Mutating a minibinder against Acidilobus riboflavin kinase

The target is riboflavin kinase from Acidilobus, possibly a single domain of it: MFQGTLKIIETFPLYCDEKLKVDIKAKVFSGLGEGEFFVNLYAKNIRKALGFSPFPGTLNLKVEEPYVSALATALNRADPIMIDPPLVPGMRLGRVLAYPALLNYTIKVFIVRPEITVYKNDVIELVAEIKLRDLLNLTDGSEVTVTIEVPE

The starting binder has 93 residues: SEEDIKLYINVLIGMLKIFIKRAEKGNTGPFFSFKIYLHNGDNEEVALGNLSFKELYEFFKEKMKEALKLAEKDPDLYKKVKKYLKKLEKVIQ

Folding the sequences together gives this model.
Amino acid sequence: MFQGTLKIIETFPLYCDEKLKVDIKAKVFSGLGEGEFFVNLYAKNIRKALGFSPFPGTLNLKVEEPYVSALATALNRADPIMIDPPLVPGMRLGRVLAYPALLNYTIKVFIVRPEITVYKNDVIELVAEIKLRDLLNLTDGSEVTVTIEVPE
Amino acid sequence: SEEDIKLYINVLIGMLKIFIKRAEKGNTGPFFSFKIYLHNGDNEEVALGNLSFKELYEFFKEKMKEALKLAEKDPDLYKKVKKYLKKLEKVIQ
Repeated sequence: MFQGTLKIIETFPLYCDEKLKVDIKAKVFSGLGEGEFFVNLYAKNIRKALGFSPFPGTLNLKVEEPYVSALATALNRADPIMIDPPLVPGMRLGRVLAYPALLNYTIKVFIVRPEITVYKNDVIELVAEIKLRDLLNLTDGSEVTVTIEVPE
Repeated sequence: SEEDIKLYINVLIGMLKIFIKRAEKGNTGPFFSFKIYLHNGDNEEVALGNLSFKELYEFFKEKMKEALKLAEKDPDLYKKVKKYLKKLEKVIQ
């Protein structure tokens, strides 16, 4: 015979915050070595903050026009990891924000941006442990998708 | 220290190499979106991202001349600074 089972204390709904996924389409382009310079300069602090020694370079992406505002909104809502600047005598360098992301739905990467960026709202720079161009056989003009998780 | 001077000069040269590449390709837009500040001769900090192309050229020229003096006791570093100062001077010519 079924005995009455009282509702238990976990009837209060423990709704974990679900994260939204924002997909950004973009195309690969080449810089002039800025990514390699940045990553080499910040490498120790990237290791400290993100837990890996980065490939010395960034994958540079030009965000397709319909997704530019979605990128800006997503990054404003995201919770980035702070990367402190290295100590270089005679210079003061800025903090860098790192946003966890997925490249082509599967590859864990980080979007990196200076804490204050003056422009380039339509540019994504990705940092990873391995050379993403080689891993994914990317060339200039290759289309990719970057997925960012944001809180609801 | 000698390690500090070498680090400063190598970072300075790294930035200069990018500036030269941009200049050779006719890219006169803002230099780096990163906030990088260097001391000038009056202990005043200069934000490189705020400088025009012409201002960056004069800034790097001044800093590389100063770097020659800093590198006097390190022949390999001195030679490297001299090499890139020559490359910088060619950018305008």

The site includes a helical stretch of the target bearing Glu34, Phe37, Phe38 and Leu41, and a loop running from Leu87 to Gly94. The binder lays its first helix across both, while its first strand and the preceding loop hydrogen-bond to the target loop's backbone. All structures and outcomes here are computed from predicted interfaces, not measured. Each mutant is compared with the parent, the best design so far, and mutations always refer to the binder.

The first mutant is Leu7Ala/Ile18Pro/His39Ser. Leu7 rests on the target's Val88 and Pro89, Ile18 covers its Gly33, Glu34 and Phe37, and His39 makes a backbone hydrogen bond to its Gly90. The modelled interface deteriorates sharply. All three replacements only graze the target, and binder Phe32 loses its packing too. Smaller side chains and a helix-disrupting proline probably share the blame.

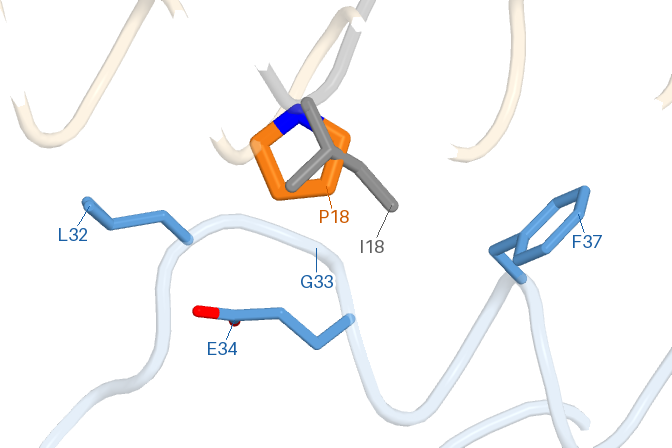
Ile18Pro beside target Leu32, Glu34 and Phe37, with the old side chain gray, the new one orange and the target's residues blue. Here and below, any dashes link polar atoms that lie close in one sampled model; the text goes by what most predictions agree on, which may be fewer bonds.

Val11Tyr/Met15Val alters the middle of the helix, where Val11 meets target Leu41, Val88 and Met91, and Met15 meets target Phe37 and Met91. It scores far below the parent. No reliable binding arrangement emerges. Tyrosine may be too bulky for its niche, and valine too short to replace methionine.

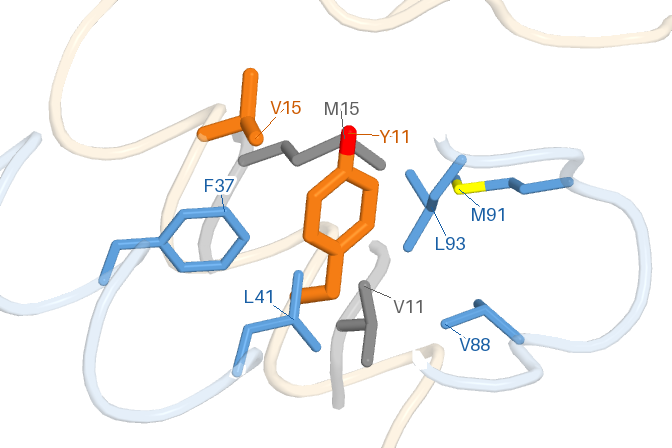
Val11Tyr/Met15Val among target Phe37, Leu41, Val88 and Met91.

In Leu12Glu/Glu45Leu, the helical Leu12 only brushes target Met91, while Glu45, on the second strand, forms a salt bridge with target Arg92. Predicted affinity falls steeply, and the binder cannot be placed with confidence. Leucine cannot pair with arginine's charge, and the new glutamate may disturb a greasy part of the helix.

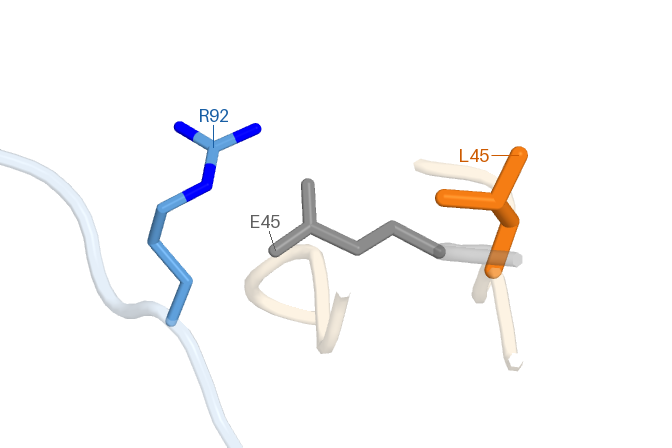
Glu45Leu, overlaid on the parent's pose, near target Arg92.

Leu7Met/Leu12Phe/Tyr37Met revisits both helical leucines and changes Tyr37, which lies against target Arg92 and hydrogen-bonds to its backbone. The combination is expected to hurt. Phe12 gains packing on target Met91, but Met7 keeps Val88 without Pro89, and Met37 loses the Arg92 contacts. Several binder loop contacts also disappear, suggesting that the strand and loop sit less snugly.

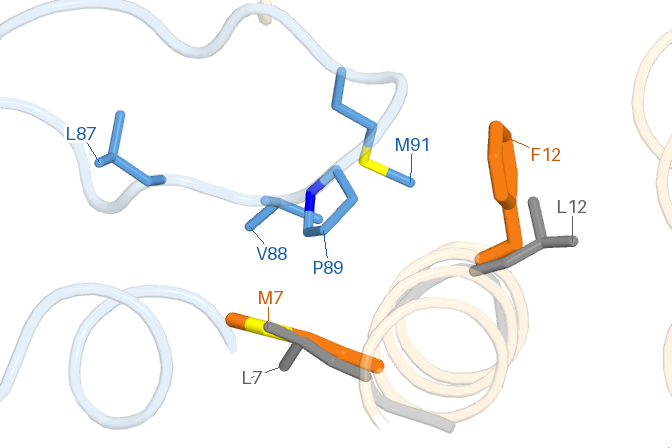
Leu7Met and Leu12Phe near target Val88, Pro89 and Met91.

Tyr37Phe/His39Phe replaces the strand residues bonded to target Arg92 and Gly90. It scores about level with the parent, which is retained. The binder shifts and both backbone bonds go, with Phe37 lying against target Arg92 and Leu93 and Phe39 scarcely reaching Arg92. The new packing may offset the losses.

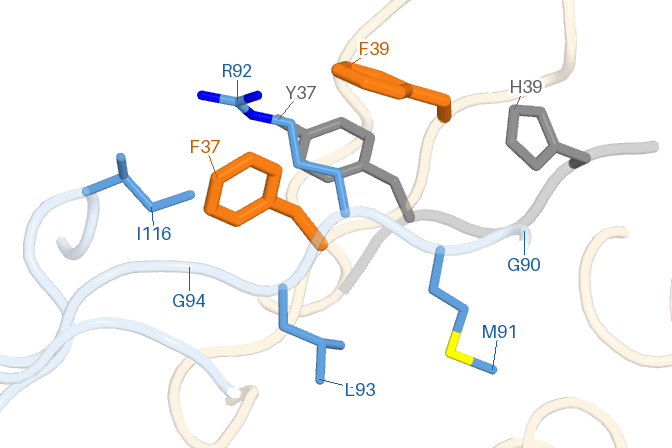
Tyr37Phe/His39Phe along the target loop from Gly90 to Gly94.

Next comes Tyr8Asp/Phe32Leu/Glu45Tyr. Tyr8 covers target Gly90 and Met91, the loop residue Phe32 leans on target Glu34 and Phe37, and Glu45 pairs with Arg92. The modelled interface deteriorates badly, leaving no dependable placement. A charge beside a hydrophobic surface, a lost ring and a lost salt bridge are all plausible causes.

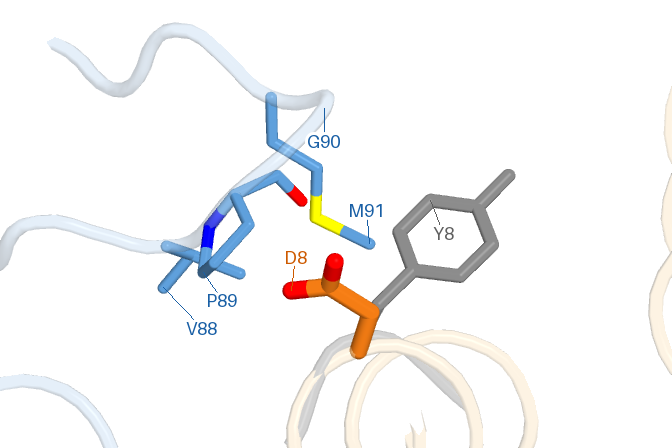
Tyr8Asp, overlaid on the parent's pose, near target Pro89, Gly90 and Met91.

Arg22Lys/Phe34Ile/Leu38Met spans helix, loop and strand. Arg22 touches target Leu32, Phe34 sits against target Phe38 and Pro114, and Leu38 contacts target Met91. Predicted affinity rises, and this mutant becomes the parent. Lys22 keeps Leu32 and adds a salt bridge to target Glu34, Ile34 nestles against target Phe38 and Tyr42, and Met38 stays on Met91. The new charge pair and a better-fitting branched side chain could each contribute, but their effects cannot be separated.

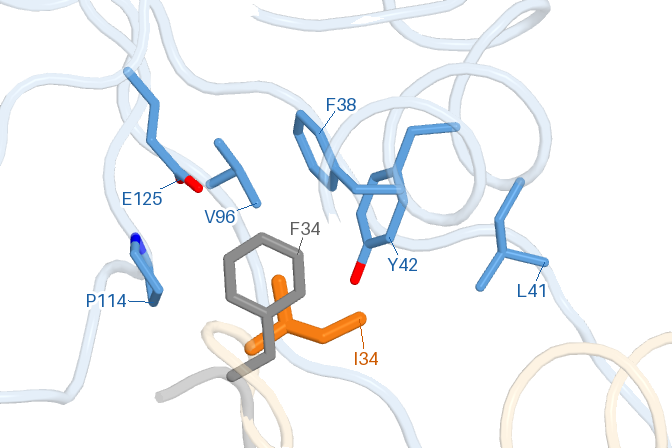
Phe34Ile among target Phe38, Tyr42 and Pro114.

Asp4Asn/Tyr8Leu/Glu45Asp changes residues that meet target Pro89, Met91 and Arg92, respectively. The mutant scores below its parent. Each replacement keeps its partner, and Asp45 still forms the salt bridge, but binder Lys35 loses its backbone bond to target Gly94. The shorter side chains may subtly alter how the binder sits.

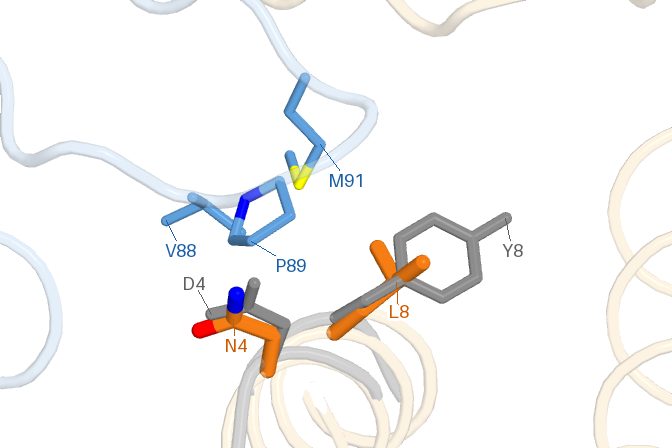
Asp4Asn and Tyr8Leu beside target Val88, Pro89 and Met91.

In Gly14Ala/Met15Phe/Glu45Leu, Gly14 hardly reaches target Phe37, Met15 lies on Phe37 and Met91, and Glu45 supplies the bridge to Arg92. Predicted affinity drops a long way. Ala14 now packs against target Phe37, and Phe15 against target Phe38, Met91 and Leu93. However, the salt bridge is gone, binder Leu7 leaves Val88 and binder His39 leaves Gly90. The larger ring may wedge the surfaces apart, compounding the lost charge pair.

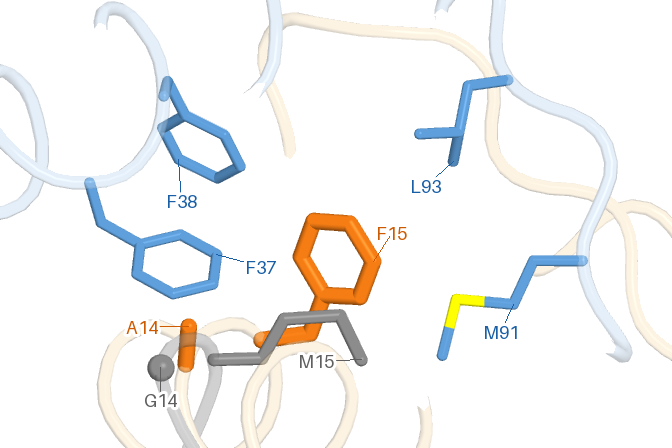
Gly14Ala and Met15Phe facing target Phe37, Phe38, Met91 and Leu93.

Lys35Glu/Tyr37His alters the residues bonded to the backbone of target Gly94 and Arg92. The predicted interface is essentially as good as before, and the parent stays. Both backbone bonds persist, Glu35 touches target Ile116, and His37 adds a hydrogen bond to Arg92. Even a charge reversal is tolerated here, perhaps because the main chain does much of the work.

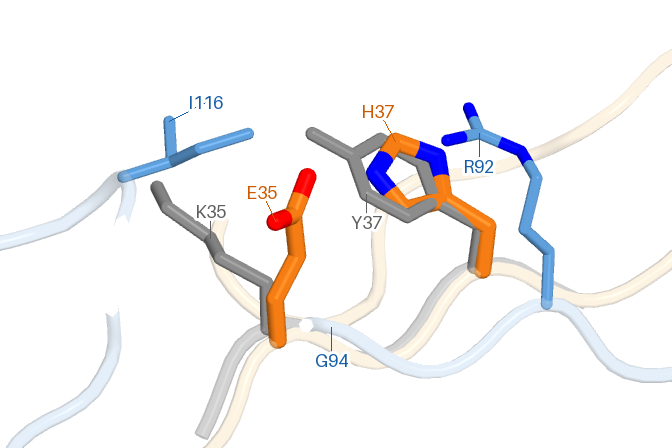
Lys35Glu/Tyr37His beside target Arg92, Gly94 and Ile116.

Lys22Arg/Glu45Val changes the binder's salt-bridge partners for target Glu34 and Arg92. The modelled interface deteriorates. Arg22 touches only target Leu32, as in the starting design, and Val45 makes no lasting contact. Losing both bridges is the likely cause, and shows that arginine need not reproduce lysine's pairing despite having the same charge.

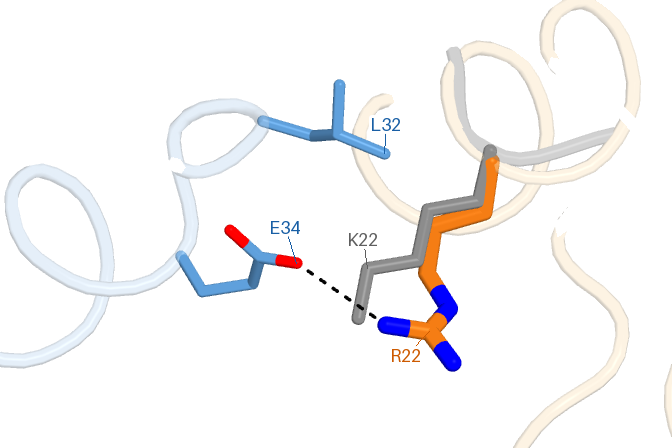
Lys22Arg near target Leu32 and Glu34.

Leu12Asn/Pro30Arg replaces a leucine that skims target Met91 and a loop proline with no consistent contact in this parent. It scores far below the parent, and its placement is uncertain. Direct contacts do not explain this. Leu12 may support the binder's own fold, and Pro30 may hold its loop in shape.

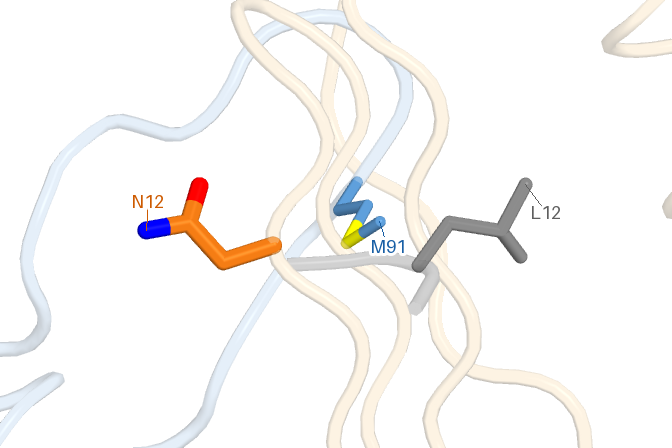
Leu12Asn, overlaid on the parent's pose, near target Met91.

Leu12Glu/Glu45Asp again changes the leucine beside target Met91, and shortens the acid paired with Arg92. The pair is expected to hurt greatly, and no trustworthy complex is predicted. Because Asp45 could form the bridge in an earlier mutant, suspicion falls mainly on the charge at position 12.

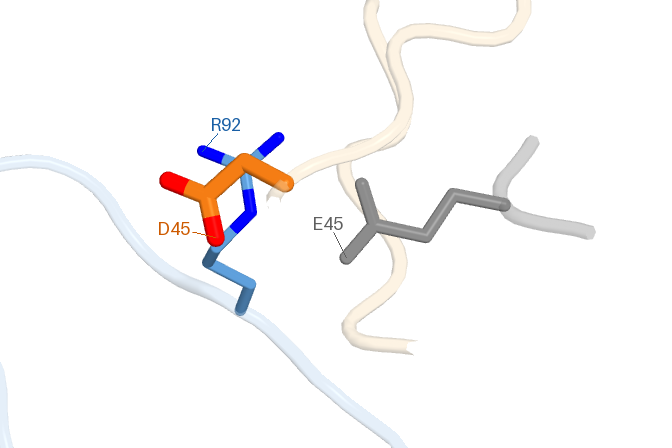
Glu45Asp, overlaid on the parent's pose, near target Arg92.

Ile18Leu/Tyr37Phe makes conservative changes where the helix covers target Gly33, Glu34 and Phe37 and where the strand meets Arg92. Predicted affinity falls. Both new residues keep the same partners, so the contacts offer no explanation. Altered branching or the missing hydroxyl may matter in finer ways.

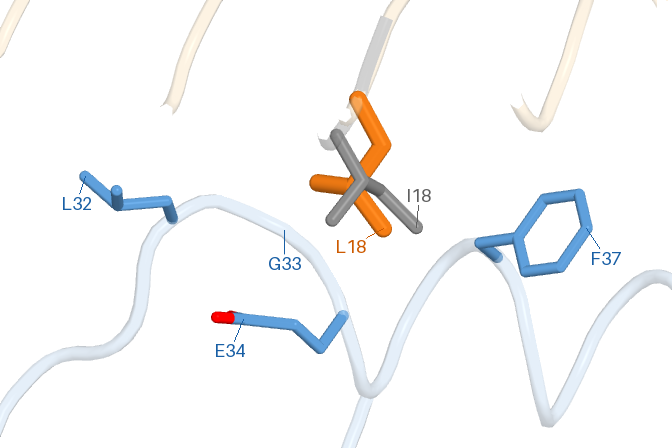
Ile18Leu against target Gly33, Glu34 and Phe37.

Met15Leu/Gly49Asn changes the methionine on target Phe37 and Met91, and a loop glycine with no regular contact. The modelled interface improves, making this the new parent. Leu15 keeps both partners and adds target Phe38, while Asn49 just reaches target Val118. Binder Ser33 gains hydrogen bonds to target Glu34, although binder His39 lets go of Gly90. Leucine may fill a space for which valine is too small and phenylalanine too large, but Asn49 could also contribute.

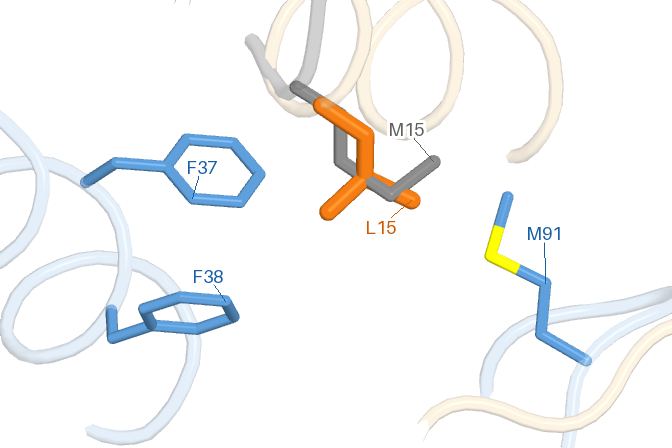
Met15Leu among target Phe37, Phe38 and Met91.

Tyr8Val/Phe32Val replaces two rings. Tyr8 now lies on target Pro89 and Met91, and Phe32 lightly touches target Glu34, Val118 and Tyr119. The mutant scores below the parent. Val32 finds target Phe38 and binder His39 regains Gly90, but Val8 retains only Pro89. Binder Leu7, Val11 and Leu15 each lose a partner, suggesting a less well-seated helix.

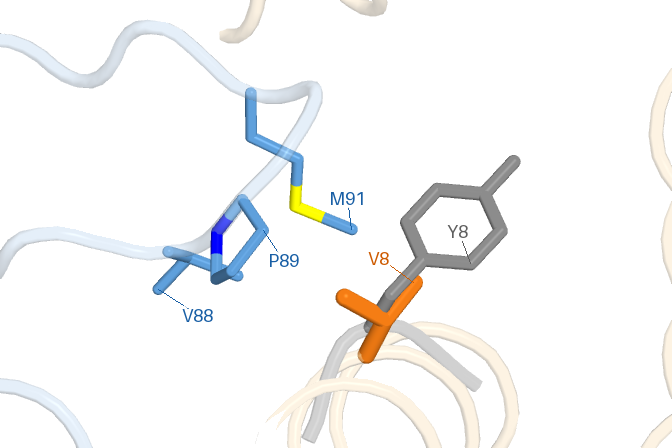
Tyr8Val near target Val88, Pro89 and Met91.

The best design therefore carries Met15Leu/Arg22Lys/Phe34Ile/Leu38Met/Gly49Asn. Its interface is confidently predicted, and it scores far above the starting binder: SEEDIKLYINVLIGLLKIFIKKAEKGNTGPFFSIKIYMHNGDNEEVALNNLSFKELYEFFKEKMKEALKLAEKDPDLYKKVKKYLKKLEKVIQ

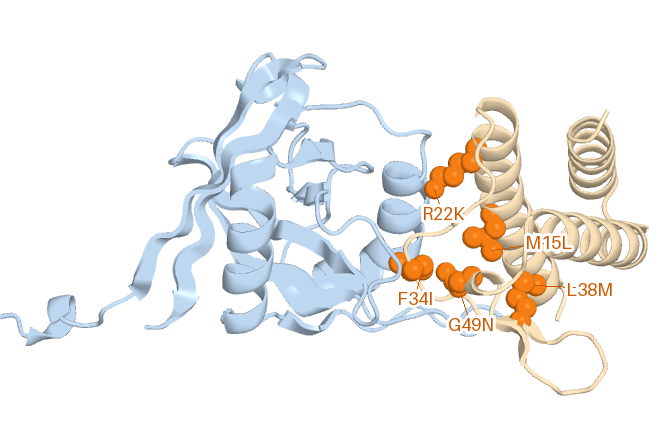
The final complex, with the target pale blue, the binder pale orange and side chains that differ from the start as orange spheres.

The predictions favor a closely fitted hydrophobic face over the target's Phe37, Phe38, Leu41, Val88, Pro89 and Met91. On the binder's helix, that means leucine at 7, tyrosine at 8, a small valine at 11, a medium-sized leucine at 15 and isoleucine at 18. Ile34 and Met38 extend this face from the loop and strand. Binder positions 35 and 37 bond to the backbone of target Gly94 and Arg92 and accept some variety, while the bond from 39 to Gly90 appears dispensable. At the edges, the favored charges are binder Lys22 for target Glu34 and binder Glu45 for target Arg92.

The predictions argue against proline within the helix, polar residues at 12, smaller side chains at 7 or 8, aromatic bulk at 11 or 15, and replacing Glu45. Because every mutant combines several mutations, these single-position preferences remain inferences.